The target was outer membrane protein assembly factor BamC from Kangiella koreensis.

Target sequence: CSWFSAKDGTEDIDDRYMKSQQDLELQVPPNVKQIEVQDRYRVPEGVIITNRNAKGKALSLDPPQLLLVGGDGVREDSEQSHPTVWVRHQDTPFMNYVSRFMMQKNIPVISSTEKQISSDWISDEDEDIFSQYIGSYNLDGQRHKVTLEIIGQNANEVAVQARNTQSQRLVDDKWVTMNTSKTVASQFLNAFLGFYDTERTKEARERILEEGTINVSLGTNSQGQIALIAERDLIAIWEHLPSVLEDLNLSVSDRDQSAGIYYFNVKEPETGFWAWLWGNDETNAKVDMEPGDYQIHLAATTYGVSMTFKDEEGNLLDSNLVTKIYPEFAASFKSRGK

Starting nanobody, numbered sequentially along the chain: QVQLVESGGGLVQAGGSLRLSCAASGFTFKNYIMAWFRRAPGKEREFVAAINWSGHVTFYTDSVKGRFTISRDHAKNTVSLQMNSLRPEDTAVYYCAADSYGYYFDTPSRYDYWGQGTRVTVSA

Predicted starting complex, target first:
């Protein structure tokens, strides 16, 4: 069959979206895309890398060799005509991870079922930072539709297959049908597997949180003000905060549980040889703050508790200061359990 | 102050249609995933529909696919849910939600901000 079949379903290529997509590919400065993408998307931990544990137990997908190989959790099914892997999985419906992948990577979807999700056109043109981000190759001047499908399942594994269902190349400002590719399907599957590995790692971290460790991140409260975000309930943070302050050699001076406020003091540092000799510098504040009185305002959020820092007068602390003290607070919280 | 205010709920006969709207303020709307959840009497909140930052990607719970359509309007800072072919089992309080992270778009506990809800009753 000729992949140049004239007048296939591509007469619609001239629609407004397609022309915009074409112009964007040629003219888009990288900075515009990166700003929005970074604000919205999670950066995967562990990155899409080949060769993790590859030499001993690796499953091999079709070339190129960008397959994320997670040792025990992924095995290739070479009996299939399309790239297919068996992935260790239980509990959450597997397709939820595929849906989350499509949402996070801004991959347009034309159909979705309990066993299959099919994309609309994916190219390097519009918001195409995601293609470069996930390591796609050979998308320059091309666009593809791909499908991820569950084709088998047993008690502990799910077989997920990727198919490149349509492909086109840009020729003289027009999209021309080209042959589909196992390479494109493999690249898409590999991007998904990298995402899936990151999600499983994050879920393992969250299970640790539920078992008593307290993770704190830098973020914003419900009013958009800079805050530390603790991933536990309000009561737990309220009860742990005095110990955290003590770990950092900060003194609780007062508290108002109904208002959700802790008041604390940063003492004047003791410095010099004699302070060192007598061990008095070991009681100096472990955070870089000016001596004085401060407030921490706790509020419940959907994901936990926000901790907003204020000075004695109730004014927000500068965002640079909050960012500077964050690592010490996060470390102290992380050492806490129930 | 972040606010999500739903409107458009009410009583409707089975087979009818309603359009819910959610007006958002107090955050940079274009940076958030928006979603609709619902709570039927005696049940937990369940996912209905979500739409990503760009509006290009939508997902629906199986029971509403083909009947409900989520959309967003960046100029008006609104998200809408068009509900067609309504059934009595669609009776619930519907909530608008926003999340800057977007990771677990189908999980209620992962959303940063919530509206007060709007009641939809579908009579037989």
């Amino acid at each position: 069959c000729s992949w140049f079949s004239a007048k296939d379903g591509t007469e619609d290529i001239d629609d407004r979206y397609m022309k915009s997509q074409q112009d964007l590919e040629l003219q888009v400065p990288p900075n515009v895309k990166q700003i929005e993408v970074q604000d919205r998307y999670r950066v995967p931990e562990g990155v899409i890398i080949t060769n993790r544990n590859a030499k001993g137990k690796a499953l091999s997908l079709d070339p190129p060799q960008l397959l994320l190989v997670g040792g025990d959790g992924v095995r290739e099914d070479s009996e299939q005509s399309h790239p297919t892997v068996w992935v260790r999985h239980q509990d959450t419906p597997f397709m939820n991870y595929v849906s989350r992948f499509m949402m996070q990577k801004n991959i347009p979807v034309i159909s979705s079922t309990e066993k299959q999700i099919s994309s609309d056109w994916i190219s390097d043109e519009d918001e195409d930072i995601f293609s470069q981000y996930i390591g796609s190759y050979n998308l320059d001047g091309q666009r593809h539709k791909v499908t991820l499908e569950i084709i088998g399942q047993n008690a502990n594994e799910v077989a997920v297959q990727a198919r490149n269902t349509q492909s086109q190349r840009l020729v003289d400002d027009k999209w021309v049908t080209m042959n589909t590719s196992k390479t494109v399907a493999s690249q898409f599957l590999n991007a998904f597997l990298g995402f899936y590995d990151t999600e499983r790692t994050k879920e393992a971290r969250e299970r640790i949180l539920e078992e008593g460790t307290i993770n704190v991140s830098l973020g914003t409260n419900s009013q958009g003000q800079i805050a530390l975000i603790a991933e536990r309930d309000l009561i737990a943070i309220w009860e742990h905060l005095p110990s955290v302050l003590e770990d950092l050699n900060l003194s609780v001076s007062d508290r108002d549980q109904s208002a959700g406020i802790y008041y604390f003091n940063v003492k004047e540092p003791e410095t010099g040889f004699w302070a060192w000799l007598w061990g008095n510098d070991e009681t100096n504040a472990k955070v870089d703050m000016e001596p004085g009185d401060y407030q921490i305002h706790l509020a419940a959020t959907t994901y936990g508790v926000s901790m907003t820092f204020k000075d004695e007068e109730g004014n927000l602390l500068d965002s640079n200061l909050v960012t500077k003290i964050y690592p010490e607070f996060a470390a102290s919280f992380k050492s806490r359990g129930k | 102050q972040v606010q999500l205010v739903e409107s458009g709920g009410g009583l409707v006969q089975a087979g009818g249609s309603l359009r819910l709207s959610c007006a958002a303020s107090g955050f940079t709307f274009k940076n958030y995933i928006m979603a609709w959840f619902r709570r039927a009497p005696g049940k937990e909140r369940e996912f209905v529909a979500a739409i990503n930052w760009s509006g290009h990607v939508t997902f629906y719970t199986d029971s509403v696919k083909g009947r409900f359509t989520i959309s967003r309007d960046h100029a008006k800072n609104t998200v809408s849910l068009q509900m067609n072919s309504l059934r009595p089992e669609d009776t619930a309080v519907y909530y608008c939600a926003a999340d800057s992270y977007g990771y677990y778009f189908d999980t209620p506990s992962r959303y940063d901000y919530w509206g007060q809800g709007t009641r939809v009753t579908v009579s037989a």

All structures and effects on binding described here were computed by a predictive model, not measured.

## Variant 1: His56 to Lys

In the starting design, which served as the first template, binder His56 in CDR2 only grazed target Asn106, Pro108, Asp126 and Glu127. Changing it to Lys left predicted binding about the same, and the template was retained. Lys56 packed against target Pro108 and formed a salt bridge with Asp126, but the pose shifted. Losses elsewhere, including binder Ile33 against target Met103, may have offset the gain.

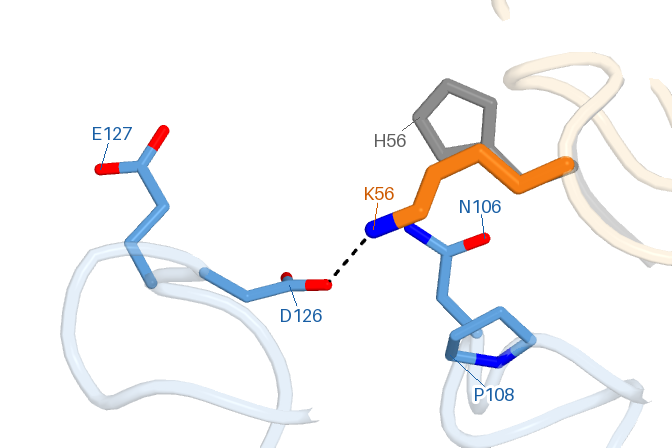
Binder His56 (gray) to Lys (orange), with target Asn106, Pro108, Asp126 and Glu127 in blue. Here and below, any dashes link polar atoms that lie close in one sampled model; the discussion ignores those that don't recur across predictions.

## Variant 2: Tyr111 to Thr

Binder Tyr111 in CDR3 had no consistent contact with the target. Thr was expected neither to help nor to hurt, and was not kept. Although the pose moved, Thr111 also made no steady contact, suggesting that this position contributed little directly.

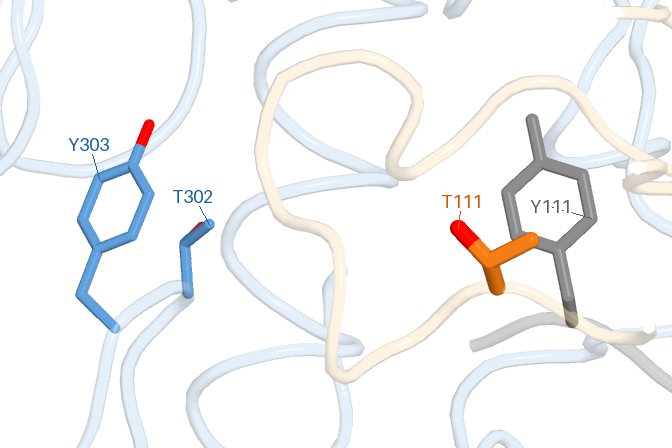
Binder Tyr111 to Thr, with target Thr302 and Tyr303.

## Variant 3: Asn52 to Tyr

Binder Asn52 in CDR2 lay against target Met103 and hydrogen-bonded to Asn106. The Tyr variant was a far poorer predicted binder and was dropped. The model could not place it reliably, possibly because a large ring did not fit this small polar site.

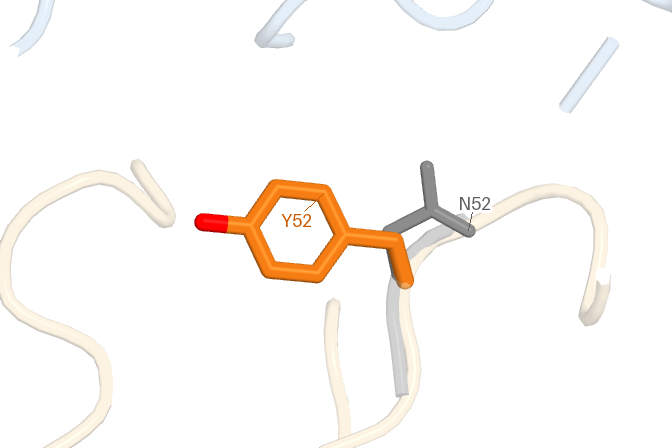
Binder Asn52 to Tyr, with the template superposed on the variant's pose.

## Variant 4: His56 to Arg

Binder His56, loosely adjoining target Asn106, Pro108, Asp126 and Glu127, was changed to Arg. This variant was expected to be a much stronger binder and became the template. In a shifted pose, Arg56 packed against target Asn106, Pro108 and Asp126 and formed a salt bridge with Asp126. Since Lys had also made that bridge, the advantage probably lay in the broader packing of the flat guanidinium group.

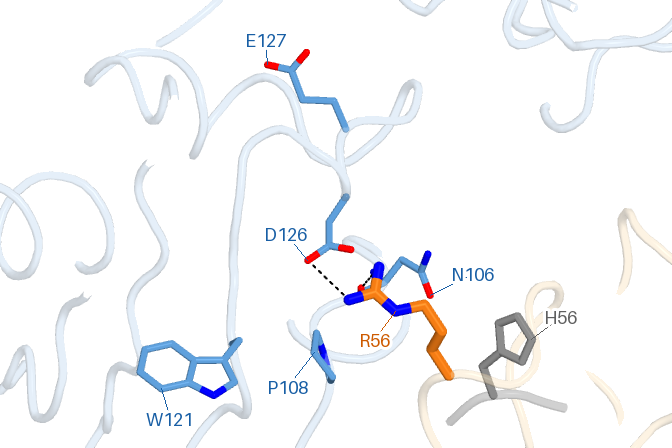
Binder His56 to Arg, with target Asn106, Pro108, Trp121, Asp126 and Glu127.

## Variant 5: Asn52 to Val and Val57 to Asn

Binder Asn52 hydrogen-bonded to target Asn106 and the Met103 backbone, while binder Val57, also in CDR2, rested on target Met102, Met103, Asn106 and Ile107. With both edits, the nanobody was far less likely to bind, by the model, and neither was kept. No dependable pose emerged. Val cannot make side-chain hydrogen bonds, and Asn may have suited the largely nonpolar patch poorly, but their effects were not separated.

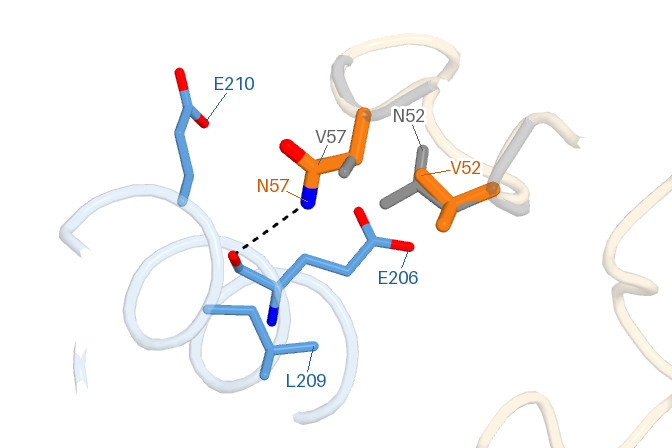
Binder Asn52 to Val and Val57 to Asn, with the template superposed and target Glu206, Leu209 and Glu210 drawn.

## Variant 6: Thr28 to Tyr

Binder Thr28 in CDR1 made no lasting target contact. Tyr was expected to hurt binding and was discarded. It packed against and hydrogen-bonded to target Trp276 and Asp281, but the pose moved and binder Arg56 lost its packing against target Pro108. The new contacts may have drawn the nanobody out of its better fit.

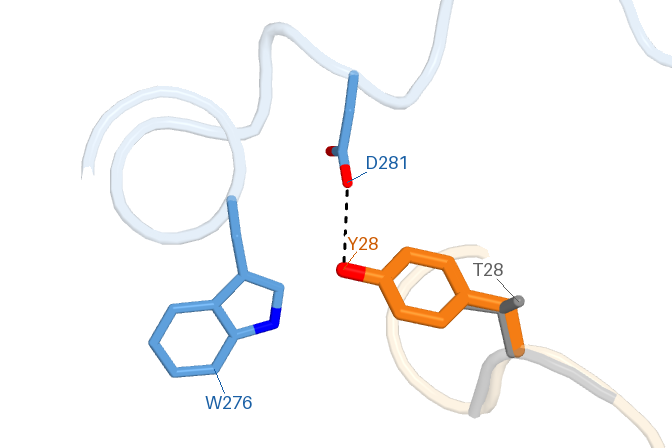
Binder Thr28 to Tyr, with the template superposed and target Trp276 and Asp281 drawn.

## Variant 7: Arg56 to Trp and Val57 to Ser

Binder Arg56 paired with target Asp126, and binder Val57 covered the patch around target Met103 and Ile107. Replacing both gave a much poorer predicted binder, so the template stood. Its placement was uncertain. Loss of the positive charge, the bulk of Trp or reduced packing by Ser could each have contributed.

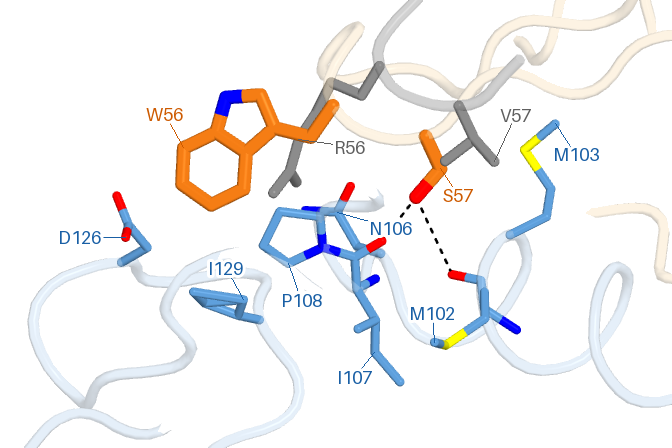
Binder Arg56 to Trp and Val57 to Ser, with target residues including Met103, Ile107, Pro108 and Asp126.

## Variant 8: Asn52 to Ser and Val57 to Thr

Binder Asn52 and Val57 both touched target Met103 and Asn106, with Val57 also reaching Met102 and Ile107. Together, the edits were expected to help, and both entered the template. The pose adjusted, with Ser52 keeping the hydrogen bond to target Asn106 but giving up contact with Met103. Thr57 retained most of the packing and added a hydrogen bond to the target Ile107 backbone. A hydroxyl on a Val-like shape plausibly suited this site, although neither edit was tested alone.

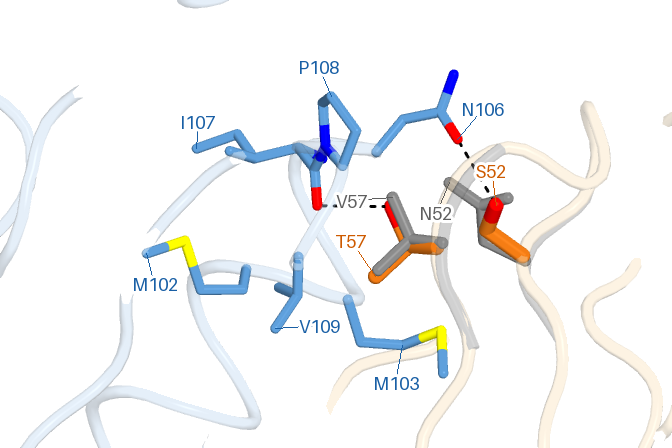
Binder Asn52 to Ser and Val57 to Thr, with the template superposed and target residues including Met103, Asn106 and Ile107.

## Variant 9: Ser54 to Leu and Thr57 to Val

In CDR2, binder Ser54 hydrogen-bonded to target Asn106, and binder Thr57 to the target Ile107 backbone. The variant was expected to be a far weaker binder and was set aside. It had no well-defined pose, perhaps because both hydroxyls were gone. Earlier templates had tolerated Val57, which cast suspicion on Leu54 without isolating it.

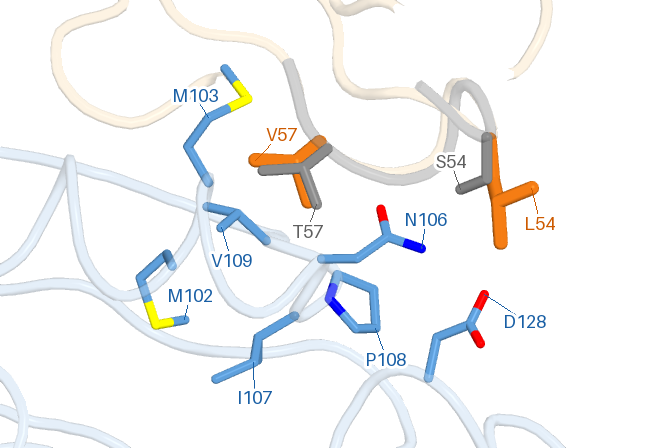
Binder Ser54 to Leu and Thr57 to Val, with target residues including Met103, Asn106, Ile107 and Asp128.

## Variant 10: Thr57 to Val and Phe59 to Tyr

Binder Thr57 bonded to the target Ile107 backbone, while binder Phe59 in CDR2 sat among target Ser99, Met102, Met103, Val109 and Ser112. By the model, the edited nanobody was much less likely to bind, and it was not retained. No reliable pose was found. Burying the Tyr hydroxyl in a mostly hydrophobic pocket may have compounded the loss of the Thr57 bond.

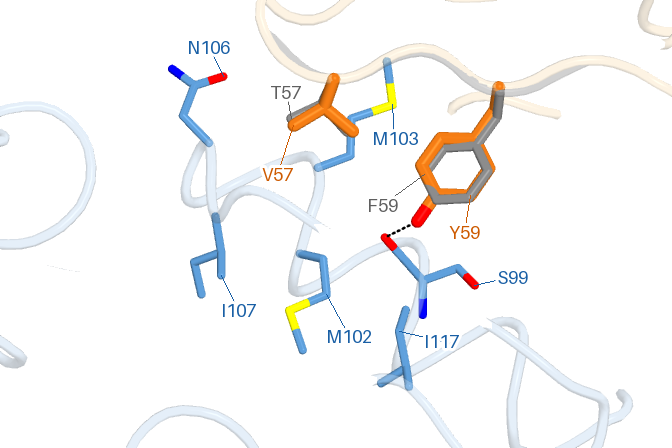
Binder Thr57 to Val and Phe59 to Tyr, with the template superposed and target residues including Ser99, Met102, Met103 and Ile107.

## Variant 11: Lys30 to Ser

Binder Lys30 in CDR1 had no stable partner on the target. Ser gave a better predicted binder, which became the template. Ser30 likewise made no steady contact, but the pose shifted and binder Ile33 packed against target Met103. The benefit was presumably indirect, and the contacts did not establish its cause.

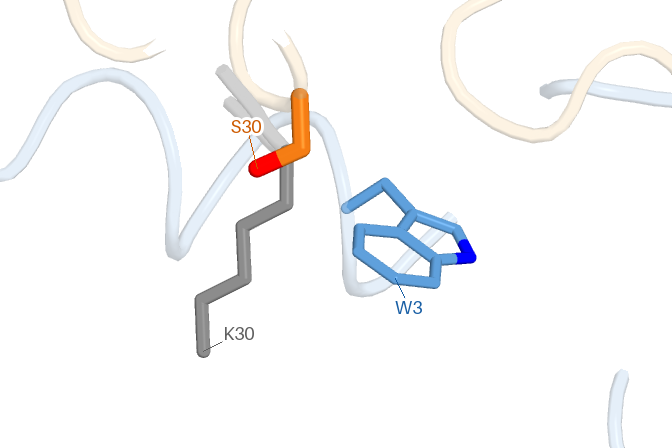
Binder Lys30 to Ser, with target Trp3.

## Variant 12: Arg110 to Lys

Binder Arg110 in CDR3 formed a salt bridge with target Glu206. The change to Lys was expected to hurt and was not adopted. Lys110 scarcely reached Glu206, suggesting that the length and geometry of Arg mattered as well as its charge. A new bridge from binder Arg56 to target Asp128 apparently did not compensate.

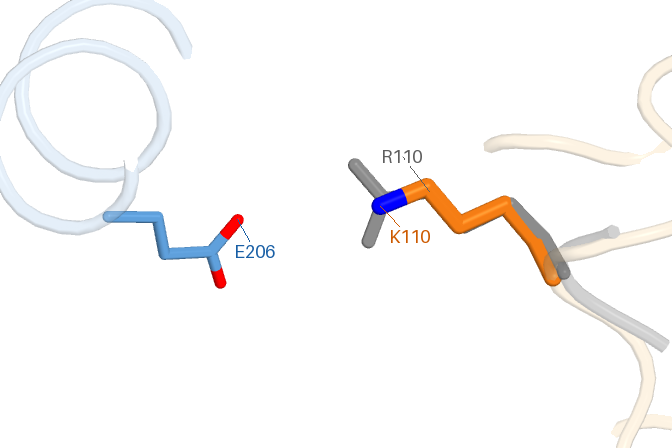
Binder Arg110 to Lys, with target Glu206.

## Variant 13: Tyr101 to Met

Binder Tyr101 in CDR3 hydrogen-bonded to target Glu199 and Lys202 and, through its backbone, to Gln104. Met made for a far poorer predicted binder, leaving the template unchanged. In an altered pose, Met101 lay against target Tyr133 instead, and binder Trp53 left target Gln104. The Tyr hydroxyl had probably helped anchor CDR3 to the charged helical surface.

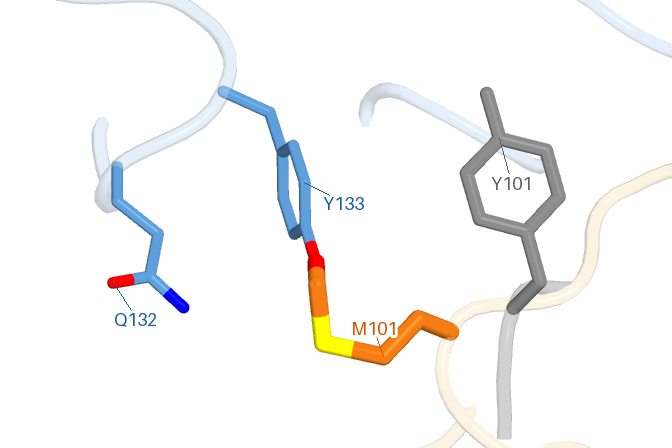
Binder Tyr101 to Met, with the template superposed and target Gln132 and Tyr133 drawn.

## Variant 14: Tyr103 to Leu

Binder Tyr103 in CDR3 nestled among target Arg100, Gln104, Phe195 and Glu199. A much weaker binder was expected with Leu, and the edit was dropped. Leu103 retained target Arg100 and Glu199 but lost Gln104 and Phe195, while binder Phe59 lost target Met102 as the pose shifted. The aromatic ring likely spanned this site better than the smaller Leu.

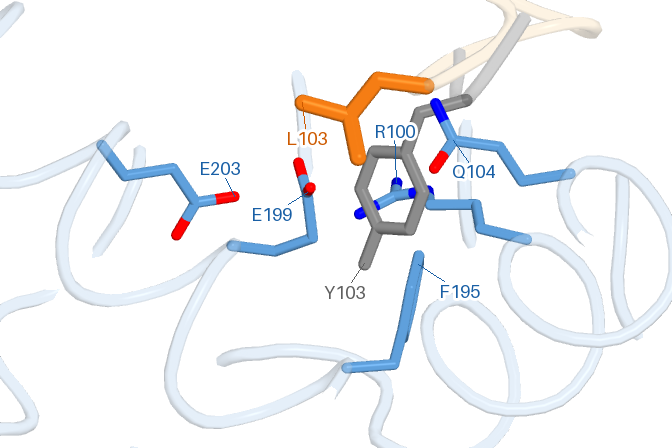
Binder Tyr103 to Leu, with the template superposed and target Arg100, Gln104, Phe195, Glu199 and Glu203 drawn.

## Final design and target preferences

Variant 11 ranked highest and was a far better predicted binder than the start. It carried Lys30 to Ser, Asn52 to Ser, His56 to Arg and Val57 to Thr, and its interface was modelled with confidence.

Final sequence: QVQLVESGGGLVQAGGSLRLSCAASGFTFSNYIMAWFRRAPGKEREFVAAISWSGRTTFYTDSVKGRFTISRDHAKNTVSLQMNSLRPEDTAVYYCAADSYGYYFDTPSRYDYWGQGTRVTVSA

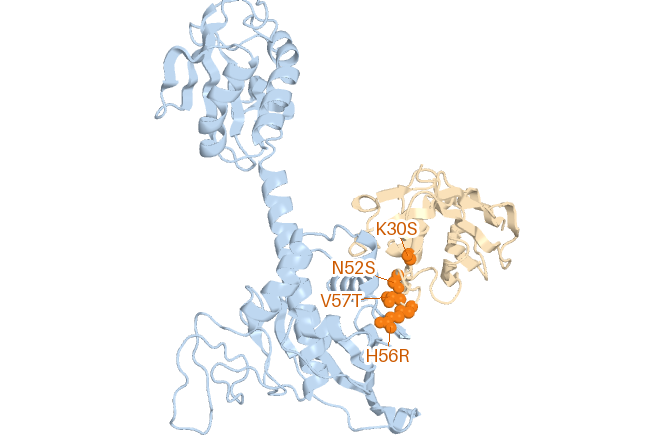
The final complex, with the target pale blue, the binder pale orange and side chains differing from the start as orange spheres.

In CDR2, the predictions favored small polar residues at binder positions 52 and 54 facing target Asn106, Arg at 56 reaching target Pro108 and Asp126, and Thr at 57 against the target Ile107 backbone. Binder Phe59, supported by Ile33 in CDR1 and Phe105 in CDR3, covered the hydrophobic surface around target Met103.

In CDR3, they favored Tyr at 101 for hydrogen bonds to target Glu199 and Lys202, an aromatic ring at 103 against target Phe195, and Arg at 110 for target Glu206. Binder Tyr104 and Asp106 engaged target Arg100 but were never varied.

The predictions disfavored bulk at binder positions 28 and 52, Met or Leu in place of the tested interface tyrosines, and Lys at 110. With less certainty, because the edits came in pairs, they also argued against Val52, Leu54, Trp56, Asn57, Ser57 and Tyr59 in the binder.